# Substitutions in a minibinder against a Thalassomonas DUF5655 protein

The target is a DUF5655 domain-containing protein from Thalassomonas.

Target sequence: METVFNTLAKIMKKHAGELEITDDKPGSLYINTGKLDAKKKAIFFGMVKQAKKKVTYHLMPVYCNPELLANLSPELTKKMQGKSCFNFTAVDDKLFAELDALTQAGLADYQKAGKA

Starting minibinder: MTADEAIDIAENFEDFLIQVLFYYRAFGDKVLKNKNAREKLIAIWEKGYNERMKKLSEIKDEEIKKEIAKYVDAEMVKKYVKEYEKIIKELKQ

A model of the two together, with the target as the first chain:
Amino acid sequence: METVFNTLAKIMKKHAGELEITDDKPGSLYINTGKLDAKKKAIFFGMVKQAKKKVTYHLMPVYCNPELLANLSPELTKKMQGKSCFNFTAVDDKLFAELDALTQAGLADYQKAGKA
Amino acid sequence: MTADEAIDIAENFEDFLIQVLFYYRAFGDKVLKNKNAREKLIAIWEKGYNERMKKLSEIKDEEIKKEIAKYVDAEMVKKYVKEYEKIIKELKQ
């Protein structure tokens, strides 16, 4: 799980590493955009969390805009739990490349909406 | 109950709380404007919370609790529970 977490955390930081990182330690990465919503609450961007038997990759932009998922491969879709969470038990270079592209698109969508 | 089963229960509870928090942050303003949506979410979320809390309350062995702590941060879960309770209260107003 440690290698899976480190690889996924690197992917998220590649795109969102200059945003507001509020937790960055072994097994836990949490990133807000640095902007506030209308209720003055921090706007969440994404989270990578290592559990015992999986690593979870949360990407909030796809929750807010499901259109970002329109061309998602069936294989990556099968990794989803709920509408914004992807679960992995091993490194998968093909799926992680797809997730990398999705993360870039998610950040761009948030920036277009004024959330990042 | 094995340590692995207890860890799965604790991680599932944390995952549930995170999903509720993220859904509400994304759609909460729209949900608050729709009585039927509020009632549906309250029913779904309270059922999910109560079922998971019941399983979690059955974990009494202190050595198993120590094993859970290696994977689930109790202080973070406490913060998620407080936010969950605030969300439910707001939905019921």
């Amino acid at each position: 799980m440690e290698t899976v977490f480190n690889t996924l955390a690197k992917i998220m930081k590649k795109h969102a590493g200059e945003l507001e990182i509020t937790d960055d330690k072994p097994g836990s990465l949490y990133i807000n955009t640095g902007k506030l919503d209308a209720k003055k609450k921090a706007i969440f961007f994404g989270m990578v969390k290592q559990a015992k038997k999986k690593v979870t990759y949360h990407l909030m932009p796809v929750y807010c805009n499901p259109e970002l998922l329109a061309n998602l491969s069936p294989e990556l879709t099968k990794k989803m739990q709920g509408k914004s969470c992807f679960n992995f038990t091993a490194v998968d270079d093909k799926l992680f490349a797809e997730l990398d592209a999705l993360t870039q698109a998610g950040l761009a969508d948030y920036q277009k909406a004024g959330k990042a | 109950m094995t340590a692995d089963e207890a860890i799965d229960i604790a991680e599932n509870f944390e995952d549930f709380l995170i999903q509720v928090l993220f859904y509400y942050r994304a759609f909460g303003d729209k949900v608050l404007k729709n009585k039927n949506a509020r009632e549906k979410l309250i029913a779904i979320w309270e059922k999910g919370y109560n079922e998971r809390m019941k399983k979690l309350s059955e974990i009494k062995d202190e050595e198993i609790k120590k094993e859970i702590a290696k994977y689930v941060d109790a202080e973070m879960v406490k913060k998620y529970v407080k936010e969950y309770e605030k969300i439910i209260k707001e939905l019921k107003q």

Every structure and outcome here comes from prediction, and none has been measured.

## Tyr23 to Phe

The first candidate changes binder Tyr23 to Phe in helix 1, where the tyrosine rests against target Tyr63. The substitution is predicted to be harmless but brings no gain, so the starting design remains the current lead. Phe23 only grazes Tyr63, and binder Phe22 loses its contact with that ring. The hydroxyl at position 23 appears to matter little.

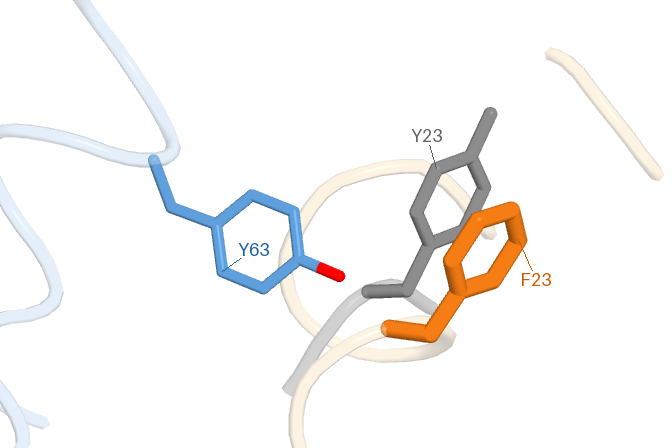
Tyr23 to Phe beside target Tyr63, with the old side chain in gray, the new one in orange and the target residue in blue. Each close-up shows one of several predicted models, with close polar atoms joined by dashes; the text follows the consensus of the predictions, so the two can differ.

## Phe22 to Gln

Binder Phe22, also in helix 1, lies against target Phe44, His58, Met60 and Tyr63. With Gln in its place, the candidate ranks lower and is set aside. It has no reliably predicted pose, so its contacts cannot be read. Gln may give up the ring's packing without supplying enough in return.

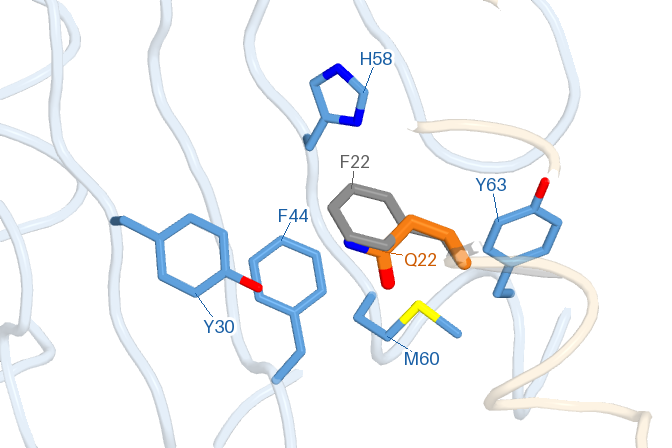
Phe22 to Gln, with target Tyr30, Phe44, His58, Met60 and Tyr63.

## Glu11 to Leu and Leu32 to Glu

This candidate combines Glu11 to Leu with Leu32 to Glu in binder helix 1. Glu11 touches target Ala51 and hydrogen bonds to the backbone of target Lys52, while Leu32 has no consistent target contact.

The pair is predicted to be very harmful and is dropped. The binder can no longer be placed with confidence. A leucine side chain cannot make Glu11's hydrogen bond, which is a plausible cause, though the new charge at position 32 could also contribute.

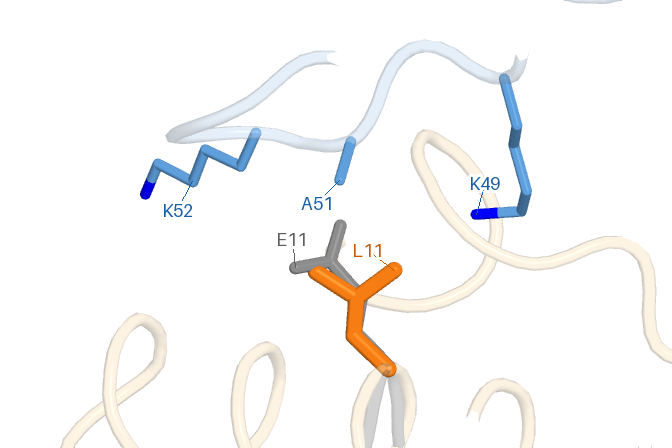
Glu11 to Leu, overlaid on the earlier design's pose, near target Lys49, Ala51 and Lys52.

## Arg25 to Gln

In helix 1, binder Arg25 hydrogen bonds to target Tyr30. Changing Arg25 to Gln is predicted to improve binding, and this candidate becomes the current lead. Gln25 gives up that bond and settles against target Met60. A shorter, neutral side chain probably fits better here, and shedding a positive charge may help against a lysine-rich target surface.

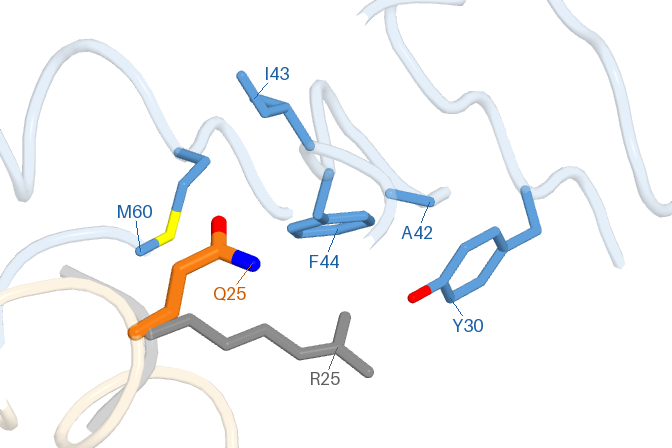
Arg25 to Gln among target Tyr30, Ala42, Ile43, Phe44 and Met60.

## Ala26 to Ser

Next, Ala26 to Ser adds a hydroxyl to a small helix 1 side chain that touches target Tyr63. The candidate ranks lower, so the current lead keeps Ala. Ser26 still meets Tyr63, but binder Gln25 leaves target Met60 and hydrogen bonds to the backbone of target Ala42. The spot beside Tyr63 likely prefers a nonpolar group, since a hydroxyl is costly to remove from water.

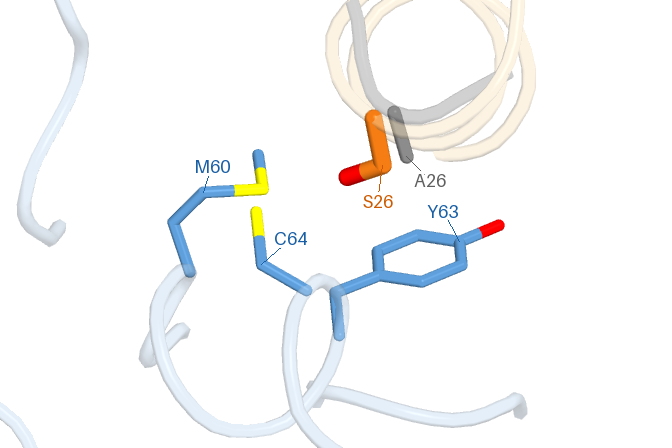
Ala26 to Ser, with target Met60, Tyr63 and Cys64.

## Tyr71 to Phe

Over in helix 3, binder Tyr71 leans on target Lys52 and makes a backbone hydrogen bond to target Lys49. Tyr71 to Phe ranks about level with the current lead and is not adopted. Phe71 keeps the Lys52 contact without the bond to Lys49, and binder Gln25 gains a bond to the backbone of target Ala42. The ring alone seems sufficient.

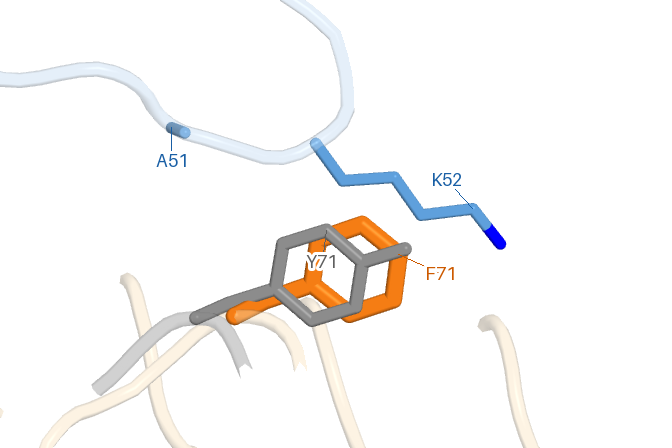
Tyr71 to Phe next to target Ala51 and Lys52.

## Glu11 to Met and Ala26 to Val

Here Glu11 to Met accompanies Ala26 to Val. In the current lead, Glu11 meets target Ala51 and the Lys52 backbone, and Ala26 meets target Tyr63.

Together they are predicted to impair binding severely, and the candidate is discarded. No dependable pose emerges. Met is flexible but lacks the carboxylate that accepts the backbone hydrogen bond, which may explain the drop. This pairing cannot show what Val26 does alone.

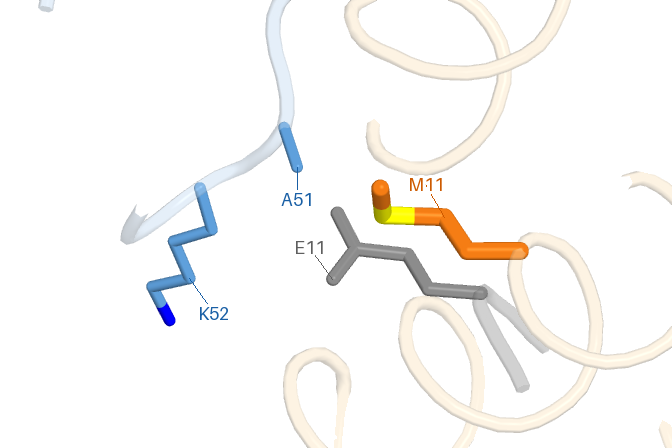
Glu11 to Met, with target Ala51 and Lys52.

## Glu11 to Tyr and Glu14 to Gln

Glu11 to Tyr and Glu14 to Gln alter neighboring turns of binder helix 1. Glu11 holds the target at Ala51 and Lys52, while Glu14 lies along target Lys49 and forms a salt bridge with it.

The candidate ranks far lower, leaving the current lead in place, and its position on the target is uncertain. Removing negative charges beside these lysines probably weakens the attraction, though the cost cannot be divided between the substitutions.

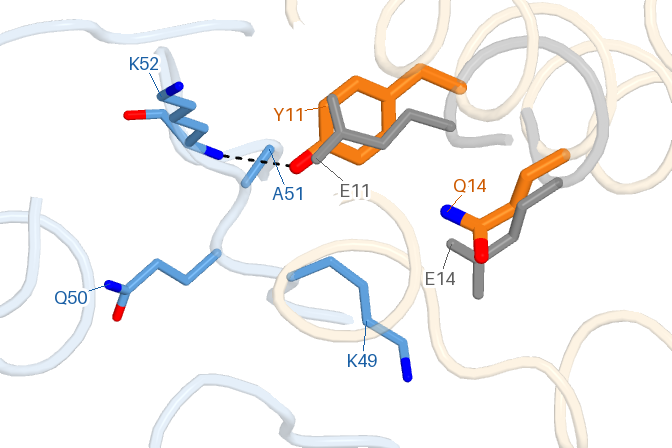
Glu11 to Tyr and Glu14 to Gln beside target Lys49, Gln50, Ala51 and Lys52.

## Lys86 to Glu

Binder Lys86, in helix 4, sits near the like charge of target Lys41. Lys86 to Glu is predicted to be helpful and joins Gln25 in the current lead.

Glu86 forms a salt bridge with Lys41, so the likely reason is that repulsion has become attraction. Elsewhere, binder Gln25 gains a hydrogen bond to the backbone of target Ala42, and binder Asp15 loses its salt bridge with target Lys54.

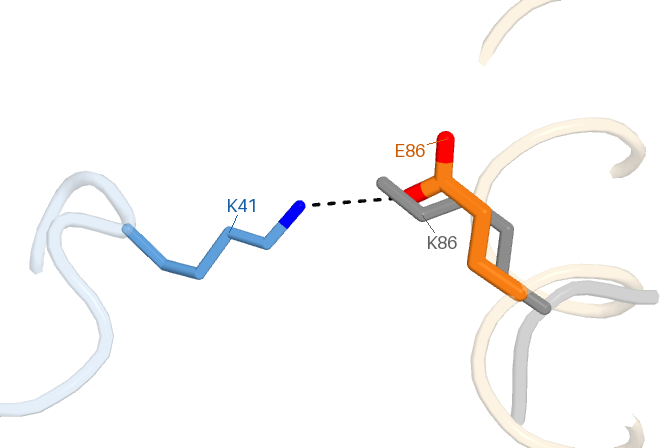
Lys86 to Glu opposite target Lys41.

## Asp4 to Asn

Near the start of helix 1, Asp4 to Asn neutralizes a binder residue that forms a salt bridge with target Lys52. The ranking is essentially unchanged, and Asp4 stays. Asn4 hydrogen bonds to the same lysine, suggesting that a neutral polar contact serves about as well at this end of the helix.

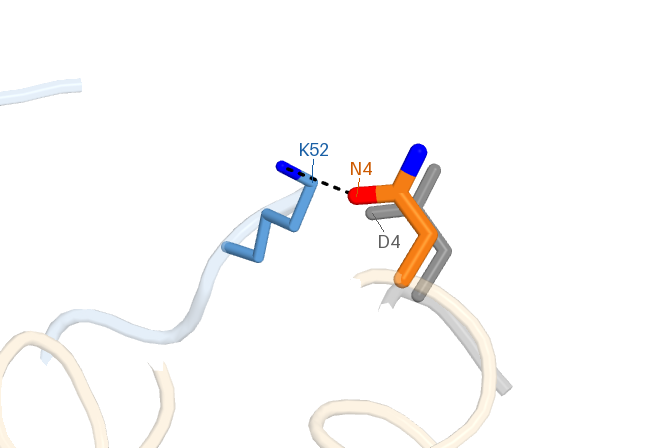
Asp4 to Asn, with target Lys52.

## Tyr23 to Arg and Glu90 to Trp

This candidate pairs Tyr23 to Arg with Glu90 to Trp. Binder Tyr23 now only brushes target Tyr63, whereas Glu90, in helix 4, has a salt bridge with target Lys39.

The combination is predicted to be harmful and is not kept. Arg23 remains in marginal contact with Tyr63, and Trp90 finds no stable partner. Binder Asp73 is no longer close to the like charge of target Asp23, but any relief appears insufficient. The lost salt bridge is a reasonable suspect, as is the added positive charge.

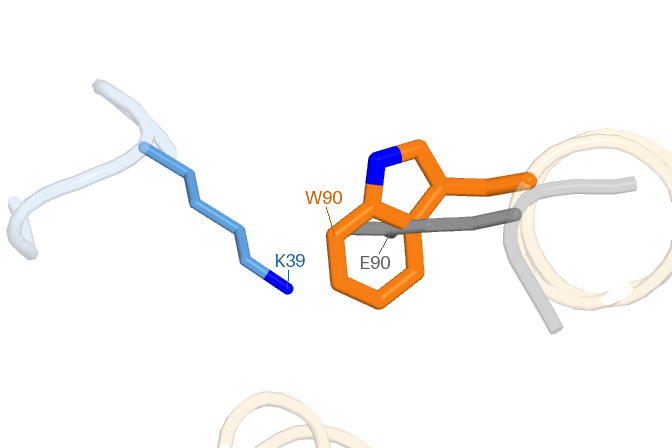
Glu90 to Trp near target Lys39.

## Phe22 to Glu and Ala26 to Val

Phe22 to Glu and Ala26 to Val change adjacent turns of binder helix 1. Phe22 occupies the target patch of Phe44, His58, Met60 and Tyr63, and Ala26 also touches Tyr63.

This candidate ranks far higher, and both substitutions enter the current lead. Glu22 still lies against Phe44, Met60 and Tyr63, and it hydrogen bonds to target His58 and Ser84. Val26 keeps the Tyr63 contact. Binder Glu14 gains packing against target Lys49, while the bonds from binder Gln25 to target Ala42 and binder Tyr71 to Lys49 disappear.

Glu probably suits the patch because its methylene groups cover nonpolar surface while its tip reaches polar partners, and Val may fill more space beside Tyr63. Neither is tested alone, so the credit belongs to the pair.

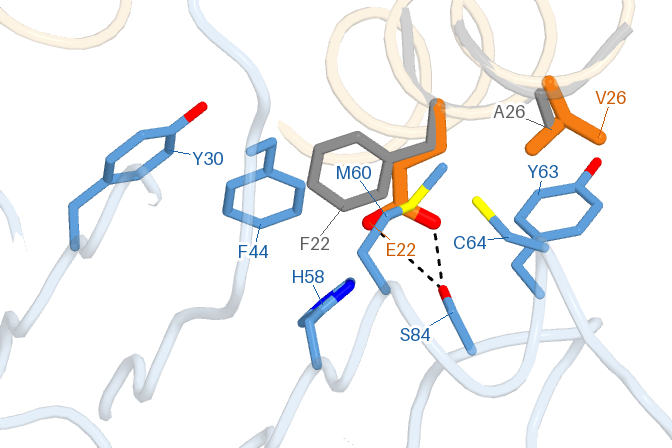
Phe22 to Glu and Ala26 to Val, with target Phe44, His58, Met60, Tyr63 and Ser84.

## Tyr71 to His

Binder Tyr71 still rests on target Lys52, and Tyr71 to His puts a smaller, more polar ring there. The substitution is predicted to be harmless, without displacing the current lead. His71 keeps the contact, so various flat rings seem able to lie along the lysine's hydrocarbon stem.

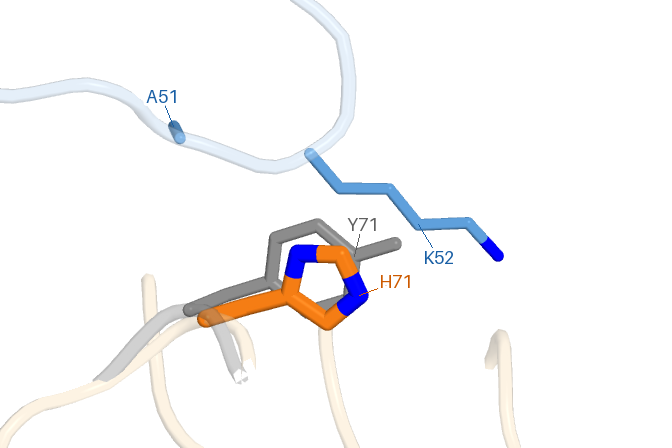
Tyr71 to His beside target Ala51 and Lys52.

## Glu11 to Trp

Glu11 to Trp replaces only the binder residue that touches target Ala51 and bonds to the Lys52 backbone. It is predicted to impair binding greatly, so Glu11 stays.

The modelled complex is too uncertain to give contacts, but this time the loss traces to position 11 alone. Leu, Met, Tyr and Trp differ in shape, yet all lack the carboxylate, which points to its hydrogen bond and charge as the features that matter.

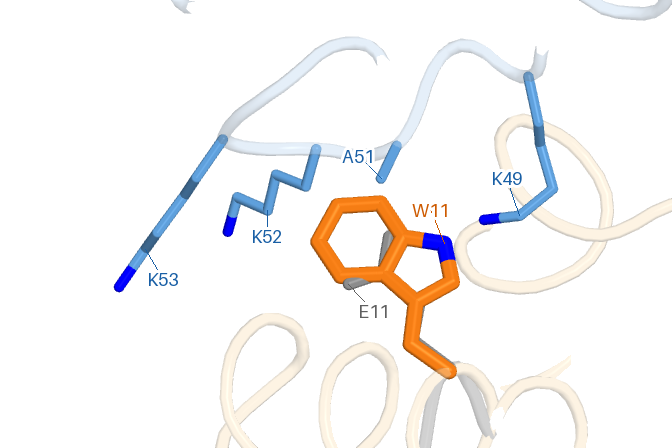
Glu11 to Trp, overlaid on the earlier design's pose, with target Lys49, Ala51, Lys52 and Lys53.

## Phe27 to Tyr

In helix 1, binder Phe27 contacts target Tyr63. With Phe27 to Tyr, the candidate ranks about the same, and the current lead is unchanged. Tyr27 preserves the contact, so the added hydroxyl appears to be tolerated without contributing much.

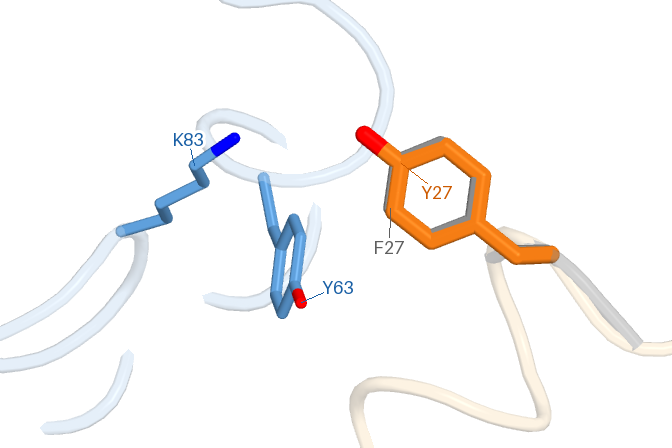
Phe27 to Tyr, with target Tyr63 and Lys83.

## Ile18 to Val and Glu22 to Asn

Ile18 to Val and Glu22 to Asn both shorten helix 1 side chains. Binder Ile18 touches target Met47, and Glu22 bonds to target His58 and Ser84 while resting on Phe44, Met60 and Tyr63.

The pair ranks lower and is left behind. Val18 still reaches Met47, and Asn22 keeps the packing but loses the hydrogen bonds. Binder Gln25 trades target Met60 for the Ala42 backbone, and at target Lys49, binder Glu14 loses its packing while Tyr71 regains its backbone bond. Asn may be too short to reach His58 and Ser84, although the smaller Val18 could share the blame.

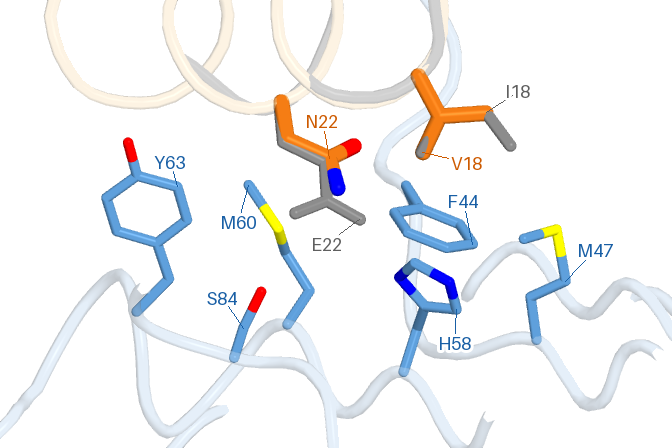
Glu22 to Asn and Ile18 to Val among target Phe44, Met47, His58, Met60, Tyr63 and Ser84.

## Tyr71 to Arg and Lys79 to Tyr

This candidate carries Tyr71 to Arg in helix 3 and Lys79 to Tyr in helix 4. Binder Tyr71 lies against target Lys52, and Lys79 only skims target Thr22 and Tyr30.

The substitutions are predicted to be very harmful, and neither is retained. No trustworthy pose is available to explain why. Arg71 might repel Lys52, or the bulky Tyr79 might crowd the interface.

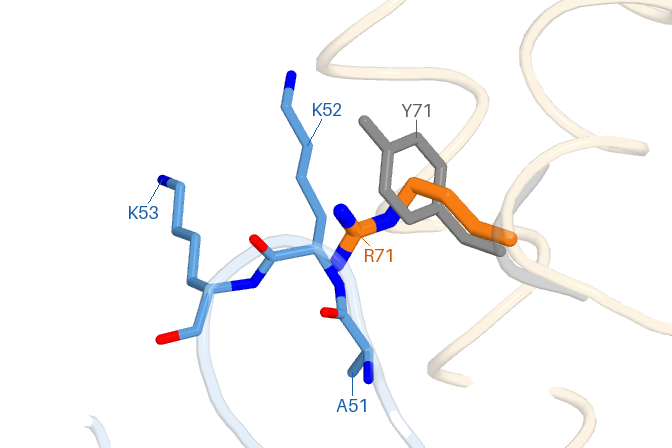
Tyr71 to Arg, overlaid on the earlier design's pose, near target Ala51, Lys52 and Lys53.

## Glu22 to Lys

Glu22 to Lys reverses the charge of the binder residue that bonds to target His58 and Ser84 and lies on Phe44, Met60 and Tyr63. The substitution is predicted to impair binding, and the current lead keeps Glu.

Lys22 has the same packing and hydrogen bond partners, so the contacts do not explain the result. The site may prefer a negative group that accepts hydrogen bonds, which would also fit the lower ranks of the Gln and Asn candidates.

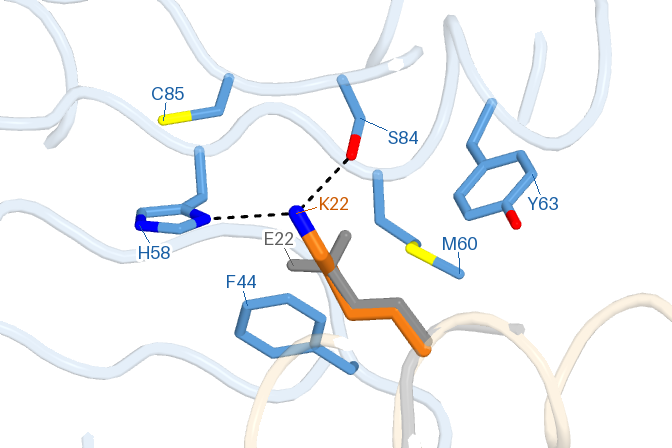
Glu22 to Lys, with target Phe44, His58, Met60, Tyr63 and Ser84.

## The final lead

The best design overall carries Phe22 to Glu, Arg25 to Gln, Ala26 to Val and Lys86 to Glu. It ranks far higher than the start, and its interface is predicted with confidence.

Final sequence: MTADEAIDIAENFEDFLIQVLEYYQVFGDKVLKNKNAREKLIAIWEKGYNERMKKLSEIKDEEIKKEIAKYVDAEMVKKYVKEYEEIIKELKQ

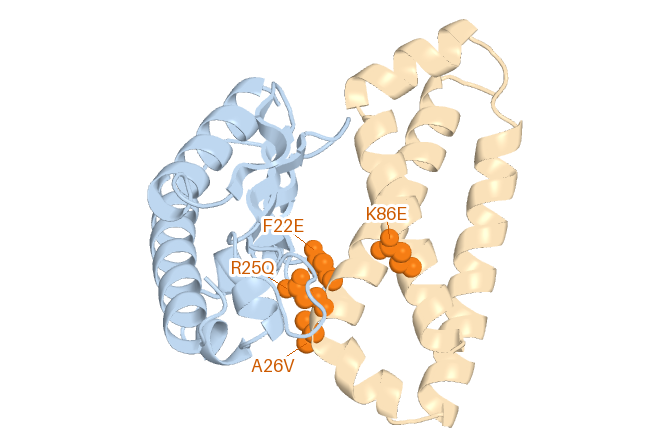
The whole final complex, with the target in pale blue, the binder in pale orange and the side chains that differ from the start as orange spheres.

## What this target wants from a binder

The predictions favor an interface carried mainly by binder helix 1. Glu11, bonded to the backbone of target Lys52, looks especially sensitive, since every candidate that replaces it ranks far lower. Nearby, binder Glu14 pairs with target Lys49 and Ile18 covers target Met47, though neither is tested alone.

At the target patch around Phe44, Met60 and Tyr63, the favored combination is Glu22, which reaches target His58 and Ser84, with nonpolar Val26. Position 25 does better with Gln than Arg. In the final model, Gln25 touches Met60 and hydrogen bonds to target Tyr110 and the Phe44 backbone.

The target's lysines generally favor acidic partners: binder Glu86 for Lys41, and Asp29 and Glu90 for Lys39, with the clearest evidence at position 86. There is more freedom at binder position 4 (Asp or Asn), positions 23 and 27 (Phe or Tyr) and position 71 (Tyr, Phe or His).

The predictions argue against hydrophobic or aromatic residues at binder position 11, Gln or Lys at 22, Ser at 26 and Lys at 86. Asn22, Arg71 and Trp90 also call for caution, although each is seen only alongside another substitution.